# Nanobody variants against the bacterial ribonuclease P protein

The starting design was a 124-residue nanobody (VHH) modelled against the protein component of bacterial ribonuclease P.

Target sequence: MIWSIRERRTFDELVRRGSRVRTATLWCTCLPLPDSTPPRVAFAIGRAVGSAVVRNRLRRRLRMLISAEQLPPGLYLLGARPPVTKRTFEELRMEVQALCERIRAAQIRAAQIRGVT

Starting design: DVQLVESGGGLVQPGGSLRLSCAASGFTDSINVMGWFRQAPGKEREFIGAILVDEGITYYAVSEKGRFTISRDNSKNTLYLQMNSLRPEDTAVYYCAARGEDPPATKREDYDYWGQGTLVTVSS

Folding the sequences together gives this model.
Amino acid sequence: MIWSIRERRTFDELVRRGSRVRTATLWCTCLPLPDSTPPRVAFAIGRAVGSAVVRNRLRRRLRMLISAEQLPPGLYLLGARPPVTKRTFEELRMEVQALCERIRAAQIRAAQIRGVT
Amino acid sequence: DVQLVESGGGLVQPGGSLRLSCAASGFTDSINVMGWFRQAPGKEREFIGAILVDEGITYYAVSEKGRFTISRDNSKNTLYLQMNSLRPEDTAVYYCAARGEDPPATKREDYDYWGQGTLVTVSS
């Protein structure tokens, strides 16, 4: 996904302020946005994962799986580590589900910390 | 392993411009993020900005106000820092840094590979 100039500024904030979560082969940097904007997802899948064909197929699969998880409004940068290519589709689906559970848990913890202070 | 070598530092007058280069070699396919830090005498190493190598997306420190631009030449595995409107406060050793397969980050301790640095002196 290509970020706009406005998205570039919010990308600085995502990296600076976002929560970092991971599973065995996936990671996500996430920043909740309380406005009504739909979740915006970008991908960071490096050359170590595979050829351009392999990476594009992975992006398509991850986009589909993430859409099904109904993430809350916010900015999400989703990445993968090379062992992801060894996953079957069902294994990948389960790992995306686990990642999204950790994203939701991280967002709850961040809200509780702000509430305590 | 990954090696990073900075070049392009030197003496420049206030208001001038300078372009720093960082050549990466070795297992560069393992790198997701490359970035620039600087360290003025007696101060902590501070983040300037970075780029997601394959996506081309840049991000910068909150304090950075647009005088510096990060870019990369994929064909040469070379990272650039274009610095404009230089001021004496920009005098520092500038470091190229890289981060493996992990998420993008802004803190010194999150970067795995470091160059030796190149000195930039802004003085009349």
């Amino acid at each position: 996904m290509i970020w706009s100039i406005r998205e570039r500024r919010t990308f600085d904030e995502l990296v600076r302020r976002g929560s970092r979560v991971r599973t065995a082969t996936l990671w996500c940097t996430c920043l909740p946005l309380p406005d009504s904007t739909p979740p915006r997802v970008a991908f960071a899948i490096g050359r170590a994962v595979g050829s351009a064909v392999v990476r594009n197929r992975l992006r398509r699969r991850l986009r589909m799986l993430i859409s099904a998880e109904q993430l809350p409004p916010g900015l999400y940068l989703l990445g993968a580590r090379p062992p992801v290519t060894k996953r079957t589709f069902e294994e990948l689906r389960m790992e995306v589900q686990a990642l999204c559970e950790r994203i939701r848990a991280a967002q709850i913890r961040a809200a509780q910390i702000r509430g305590v202070t | 392993d990954v090696q990073l070598v900075e070049s392009g530092g030197g003496l420049v007058q206030p208001g001038g411009s300078l372009r720093l280069s960082c050549a990466a070699s070795g297992f560069t396919d393992s790198i997701n993020v490359m970035g620039w830090f600087r360290q003025a005498p007696g101060k902590e190493r501070e983040f300037i900005g970075a780029i997601l190598v394959d996506e081309g997306i840049t991000y910068y420190a909150v304090s950075e106000k647009g005088r510096f631009t990060i870019s990369r030449d994929n064909s040469k595995n070379t990272l650039y820092l274009q610095m404009n409107s230089l001021r004496p406060e920009d005098t520092a050793v500038y470091y190229c840094a890289a981060r493996g397969e992990d998420p993008p980050a802004t803190k010194r301790e999150d970067y795995d590979y470091w160059g030796q640095g190149t000195l930039v002196t802004v003085s009349s």

Residues are numbered sequentially along each chain, without an antibody scheme. The binder's CDR2 stretched from the target's helical F11, D12 and V15, across a strand, to R47, which CDR1 also reached. Framework residues Y60 and V62 rested on target R8 and R16, while CDR3 lay over target R20, W27 and L77.

All structures and binding outcomes here are computational estimates, and none was measured.

## 1. R99T

Binder R99, in CDR3, sat near the like charge of target R20. Carrying R99T, the binder was predicted to bind far more weakly than the starting design. No reliable pose emerged. The contacts do not explain the loss, though the arginine may have supported the loop's shape.

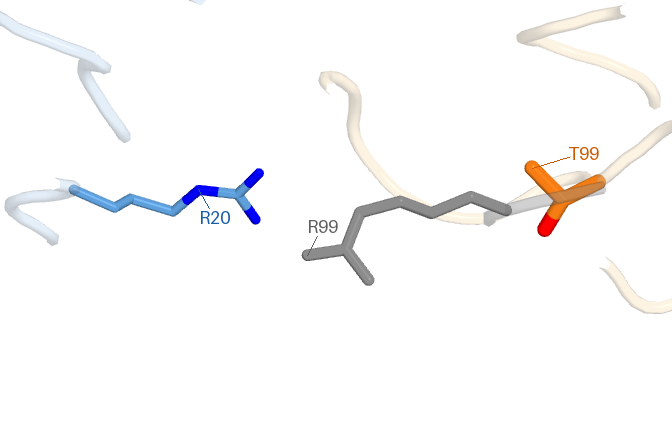
R99T beside target R20, with the old side chain gray, the new one orange and target residues blue. Here and below, any dashes link polar atoms that lie close in one sampled model; the discussion ignores those that don't recur across predictions.

## 2. Y59F

Binder Y59, in CDR2, lay against target F11, D12 and V15. Following Y59F, the complex showed impaired predicted binding, and its geometry was uncertain. Phenylalanine lacks only the hydroxyl, suggesting that tyrosine's polar tip mattered at this partly charged patch.

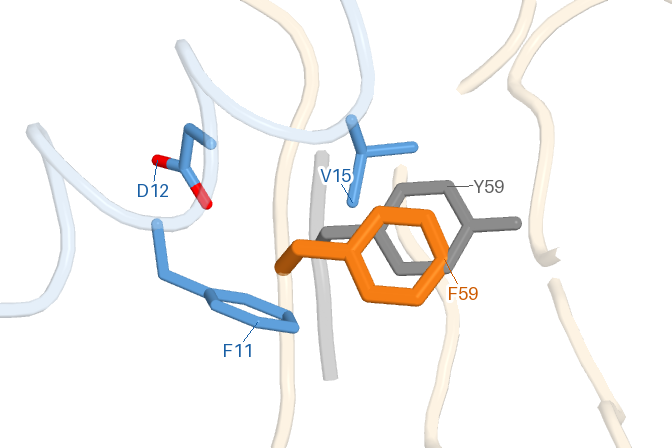
Y59F with target F11, D12 and V15.

## 3. Y59I and A105F

Y59I replaced the same ring on the target helix, while A105F enlarged a CDR3 residue that grazed target V15 and R20. Per the model, the pair probably lowered affinity sharply. The binder could not be placed confidently. Lost aromatic packing or crowding at 105 could have been responsible.

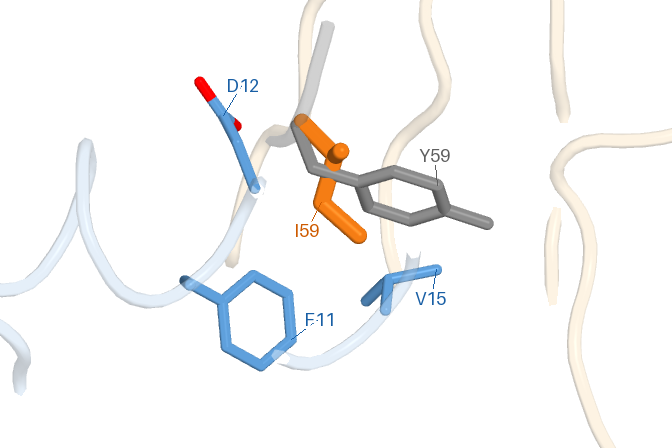
Y59I overlaid on the earlier pose, with target F11, D12 and V15.

## 4. E55I and T106P

Binder E55, in CDR2, touched target F43 and A44 and hydrogen-bonded to the I45 backbone; T106, in CDR3, skimmed target V15. In the E55I and T106P variant, the computed hold on the target was much weaker, with no dependable pose. Isoleucine cannot make that hydrogen bond, and proline may have distorted CDR3, but their effects were not separated.

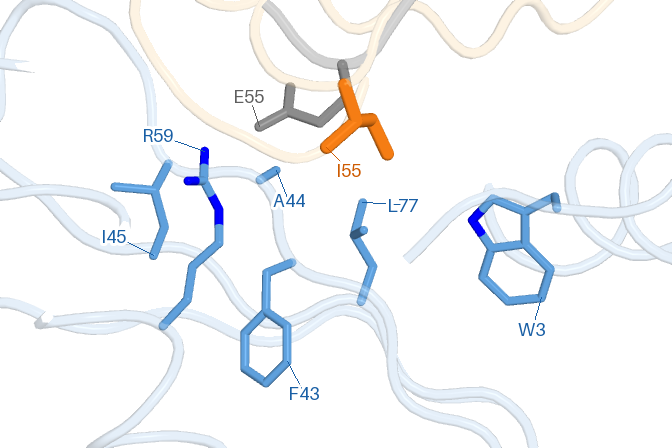
E55I overlaid on the earlier pose, near target F43, A44 and I45.

## 5. D54E and Y59M

Binder D54, in CDR2, held target R47 through packing, a salt bridge and a hydrogen bond to its backbone, while Y59 covered the target helix. With D54E and Y59M, the variant was expected to bind more weakly than the running best. Its placement was unresolved. Either a longer acid or a flexible replacement for the ring might have fitted poorly.

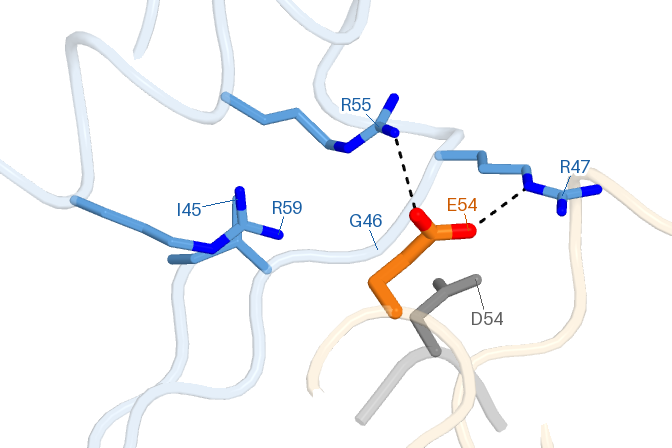
D54E near target I45, G46 and R47.

## 6. D102G

Binder D102, in CDR3, formed a salt bridge with target R81. Carrying D102G, the binder was essentially unchanged in predicted binding, and the substitution was not kept. Glycine only brushed target W27. Binder E101 took over the R81 bridge, losing its backbone hydrogen bond to W27, so the neighbouring acid may have compensated.

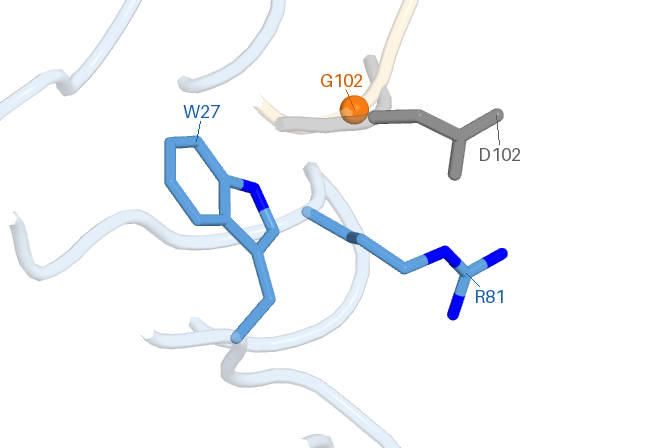
D102G with target W27 and R81.

## 7. P103I and D110W

In CDR3, P103 rested on target R20 and W27, and D110 formed a salt bridge with that arginine. Following P103I and D110W, modelled binding was severely impaired. No trustworthy pose resulted. The pair removed a backbone constraint and a complementary charge, and either could have mattered.

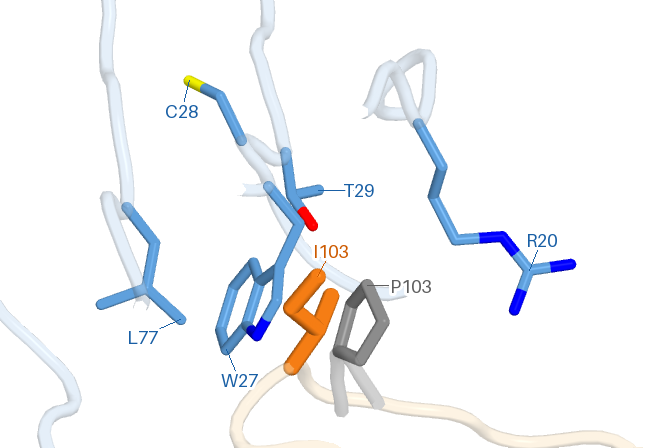
P103I overlaid on the earlier pose, near target R20 and W27.

## 8. E55D

E55D shortened the binder acid that reached target F43, A44 and the I45 backbone. Per the model, it probably lowered affinity. The pose was uncertain, but since the charge was preserved, glutamate's reach appeared to count.

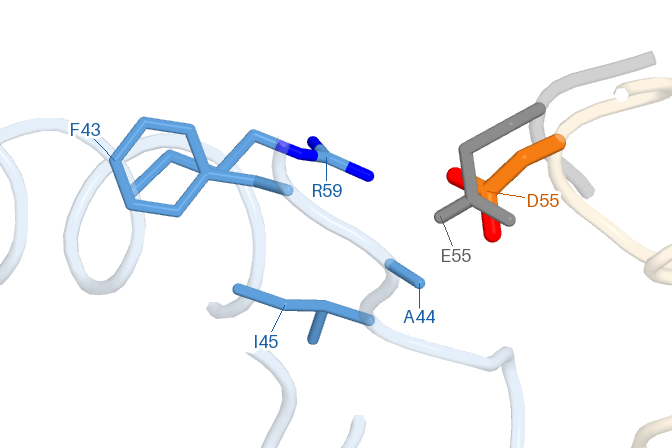
E55D with target F43, A44, I45 and R59.

## 9. I57F

Binder I57, in CDR2, leaned on target F11. In the I57F variant, the predicted hold on the target was stronger, making it the running best. Phenylalanine kept the F11 contact and added target A42. The larger ring probably covered this hydrophobic surface more fully.

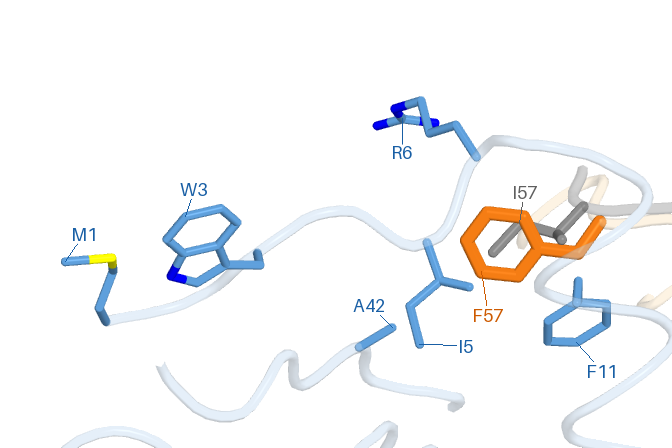
I57F near target W3, F11 and A42.

## 10. P103L

With I57F carried forward, P103L replaced the CDR3 proline lying on target R20 and W27. The variant was computed to bind far more weakly than the running best, and gave no convincing pose. Leucine is also nonpolar, so proline's compact shape or rigidity was probably what mattered.

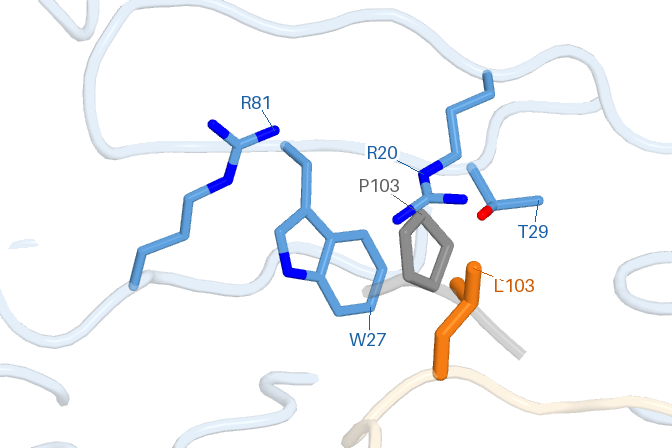
P103L with target R20, W27, T29 and R81.

## 11. E55D and E101I

Binder E55 contacted target A44 and the I45 backbone; E101, in CDR3, touched target P82 and made a backbone hydrogen bond to W27. Carrying E55D and E101I, the binder was greatly impaired in predicted binding. D55 kept target A44 but lost its hydrogen bond, I101 lay against target R81 and P82 without the W27 bond, and binder D54 gained target G46. The added packing apparently could not replace the polar interactions, though the effect of E101I alone is unknown.

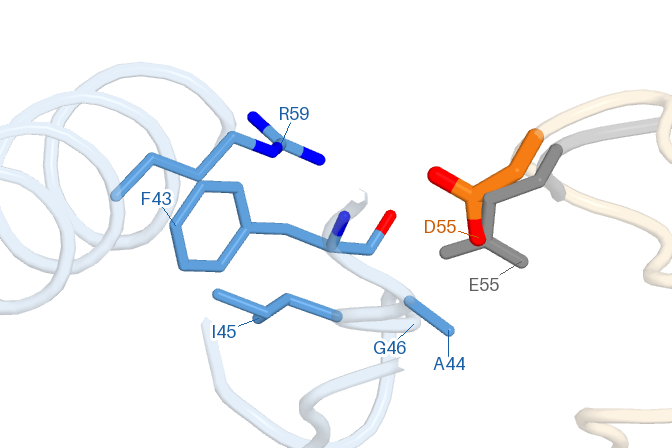
E55D near target A44, I45 and G46.

## 12. D29Q and N32R

In CDR1, D29 had a salt bridge to target R47 and a backbone hydrogen bond with A48, while N32 grazed target W27. Following D29Q and N32R, the complex showed improved modelled binding, and both were carried forward.

Q29 made no lasting contact, and R32 only skimmed target A44, I45 and G46. Binder D54 gained target G46, and D102 packed against and hydrogen-bonded to target W27, while E101 released target W27 and P82. The benefit may have been indirect, and neither substitution can be credited alone.

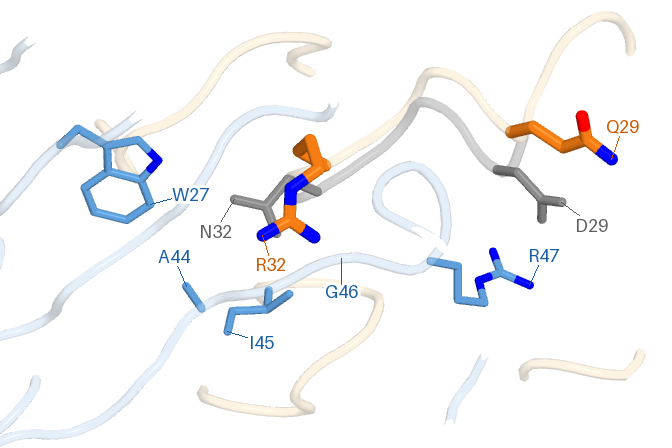
D29Q and N32R with target W27, A44, I45, G46 and R47.

## 13. P103R

P103R put a long, charged side chain where the binder's proline met target R20 and W27. Per the model, affinity probably fell steeply. Arginine still touched W27 but approached target R22, and binder D102 lost its W27 contacts. Binder R32 also neared target R47. Charge repulsion may have compounded the loss of proline's shape, outweighing new CDR2 contacts with target W3 and G46.

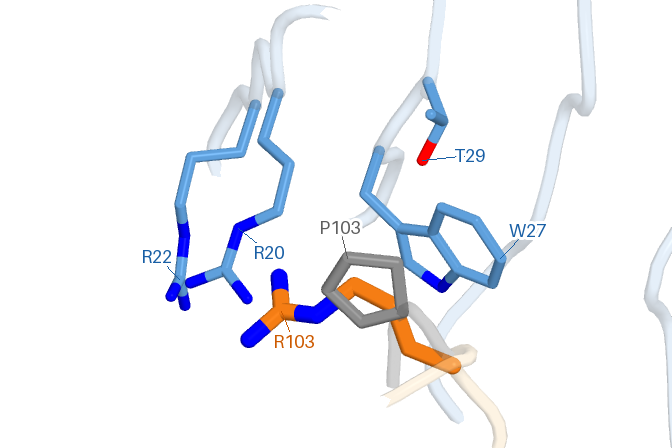
P103R with target R20, R22, W27 and T29.

## 14. A105E

Binder A105, in CDR3, only just reached target R20. In the A105E variant, the computed hold was stronger, and it became the running best. Glutamate formed a salt bridge with R20. That pairing probably outweighed the loss of binder D102's hydrogen bond to target W27 and of P103's packing against R20.

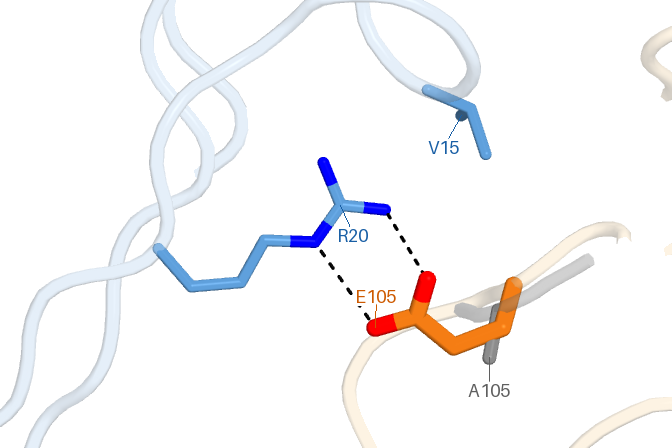
A105E with target V15 and R20.

## 15. R32F

Binder R32, in CDR1, lightly touched target A44 and G46. The R32F variant was predicted to bind more weakly than the running best. The ring settled against target W27, A44 and G46, and binder E55 and E101 gained contacts. However, binder D54, Y60 and D102 lost packing against target G46, D12 and W27, respectively, suggesting that the ring displaced more useful interactions.

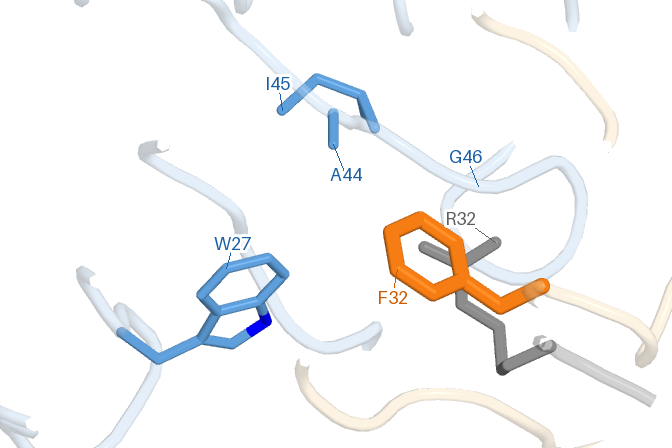
R32F with target W27, A44, I45 and G46.

## 16. P104F

Binder P104, in CDR3, nestled among target V15, W27 and L77, its backbone hydrogen-bonded to target R20. Carrying P104F, the binder was heavily impaired in modelled binding and lacked a credible pose. Phenylalanine may have been too bulky for the site, or left the loop too flexible.

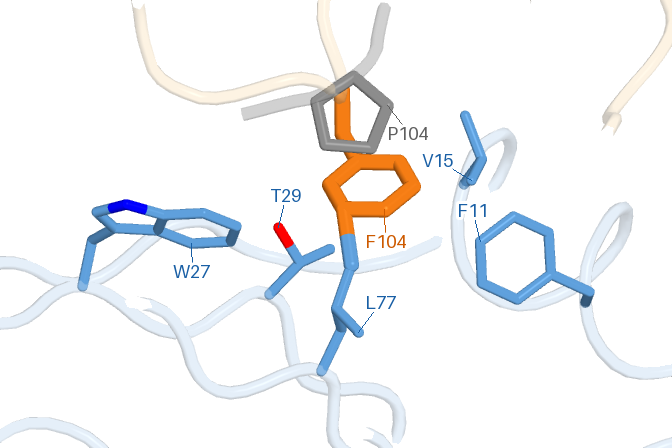
P104F near target V15, W27 and L77.

## 17. F57G

Binder F57 covered target F11, A42 and L77. Following F57G, predicted binding was far weaker. Glycine kept no stable contact and the binder shifted on the target, consistent with the ring acting as a hydrophobic anchor.

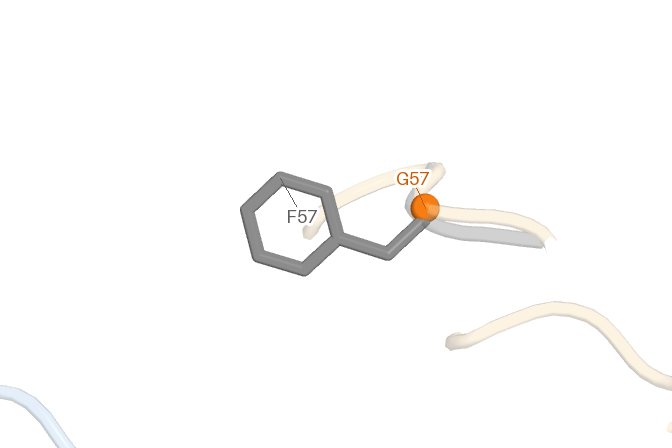
F57G, with the previous binder overlaid on the new pose.

## 18. L52A

Binder L52, in CDR2, initially lay against target F11 and L77, but in the running best it only brushed target A44. Per the model, L52A probably reduced affinity greatly. No reliable pose was obtained. So slight a contact does not explain the loss; leucine may have braced neighbouring binder residues.

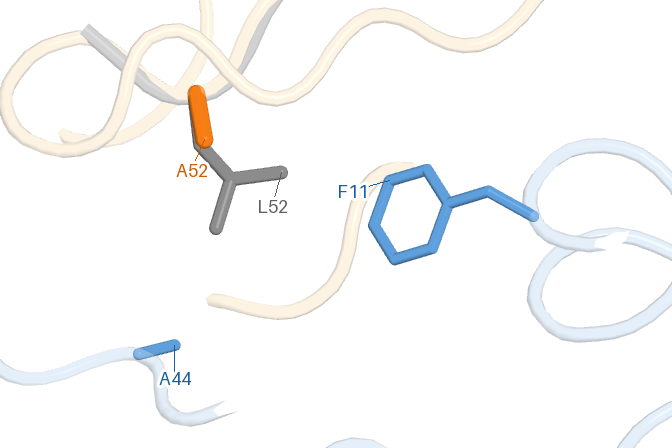
L52A overlaid on the earlier pose, with target F11 and A44.

## The overall best design

Variant 14, carrying D29Q, N32R, I57F and A105E, was the overall best. It was predicted to bind far better than the start, with a confidently modelled interface.

Final sequence: DVQLVESGGGLVQPGGSLRLSCAASGFTQSIRVMGWFRQAPGKEREFIGAILVDEGFTYYAVSEKGRFTISRDNSKNTLYLQMNSLRPEDTAVYYCAARGEDPPETKREDYDYWGQGTLVTVSS

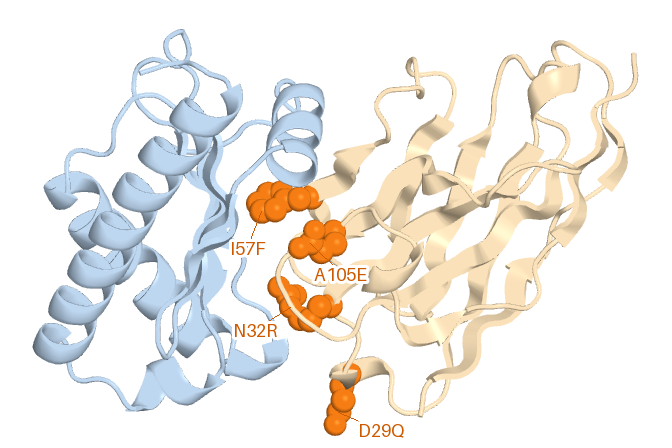
The final complex, with the target pale blue, the binder pale orange and side chains that differ from the start as orange spheres.

## What this target wants from a binder

The predictions favor close-fitting rings on the target's hydrophobic surface. In CDR2, that means phenylalanine at 57 against target F11, A42 and L77, and tyrosine, hydroxyl included, at 59 against F11, D12 and V15. In CDR3, it means prolines at 103 and 104 beside target W27. Framework Y60 and V62 also contact the target helix, but were never varied.

Around this core, the predictions favor well-placed acids: binder D54 at target R47, E105 at target R20, and a full-length glutamate at 55 reaching the target's I45 backbone. The acid at 102 appeared dispensable in the starting design, and CDR1's Q29 and R32 were favored as a pair.

The predictions argue against replacing either proline, shrinking binder L52, E55 or F57, putting phenylalanine at 32, or exchanging R99 for threonine. Positions 52 and 99 suggest that a residue can matter even when it makes little direct contact with the target.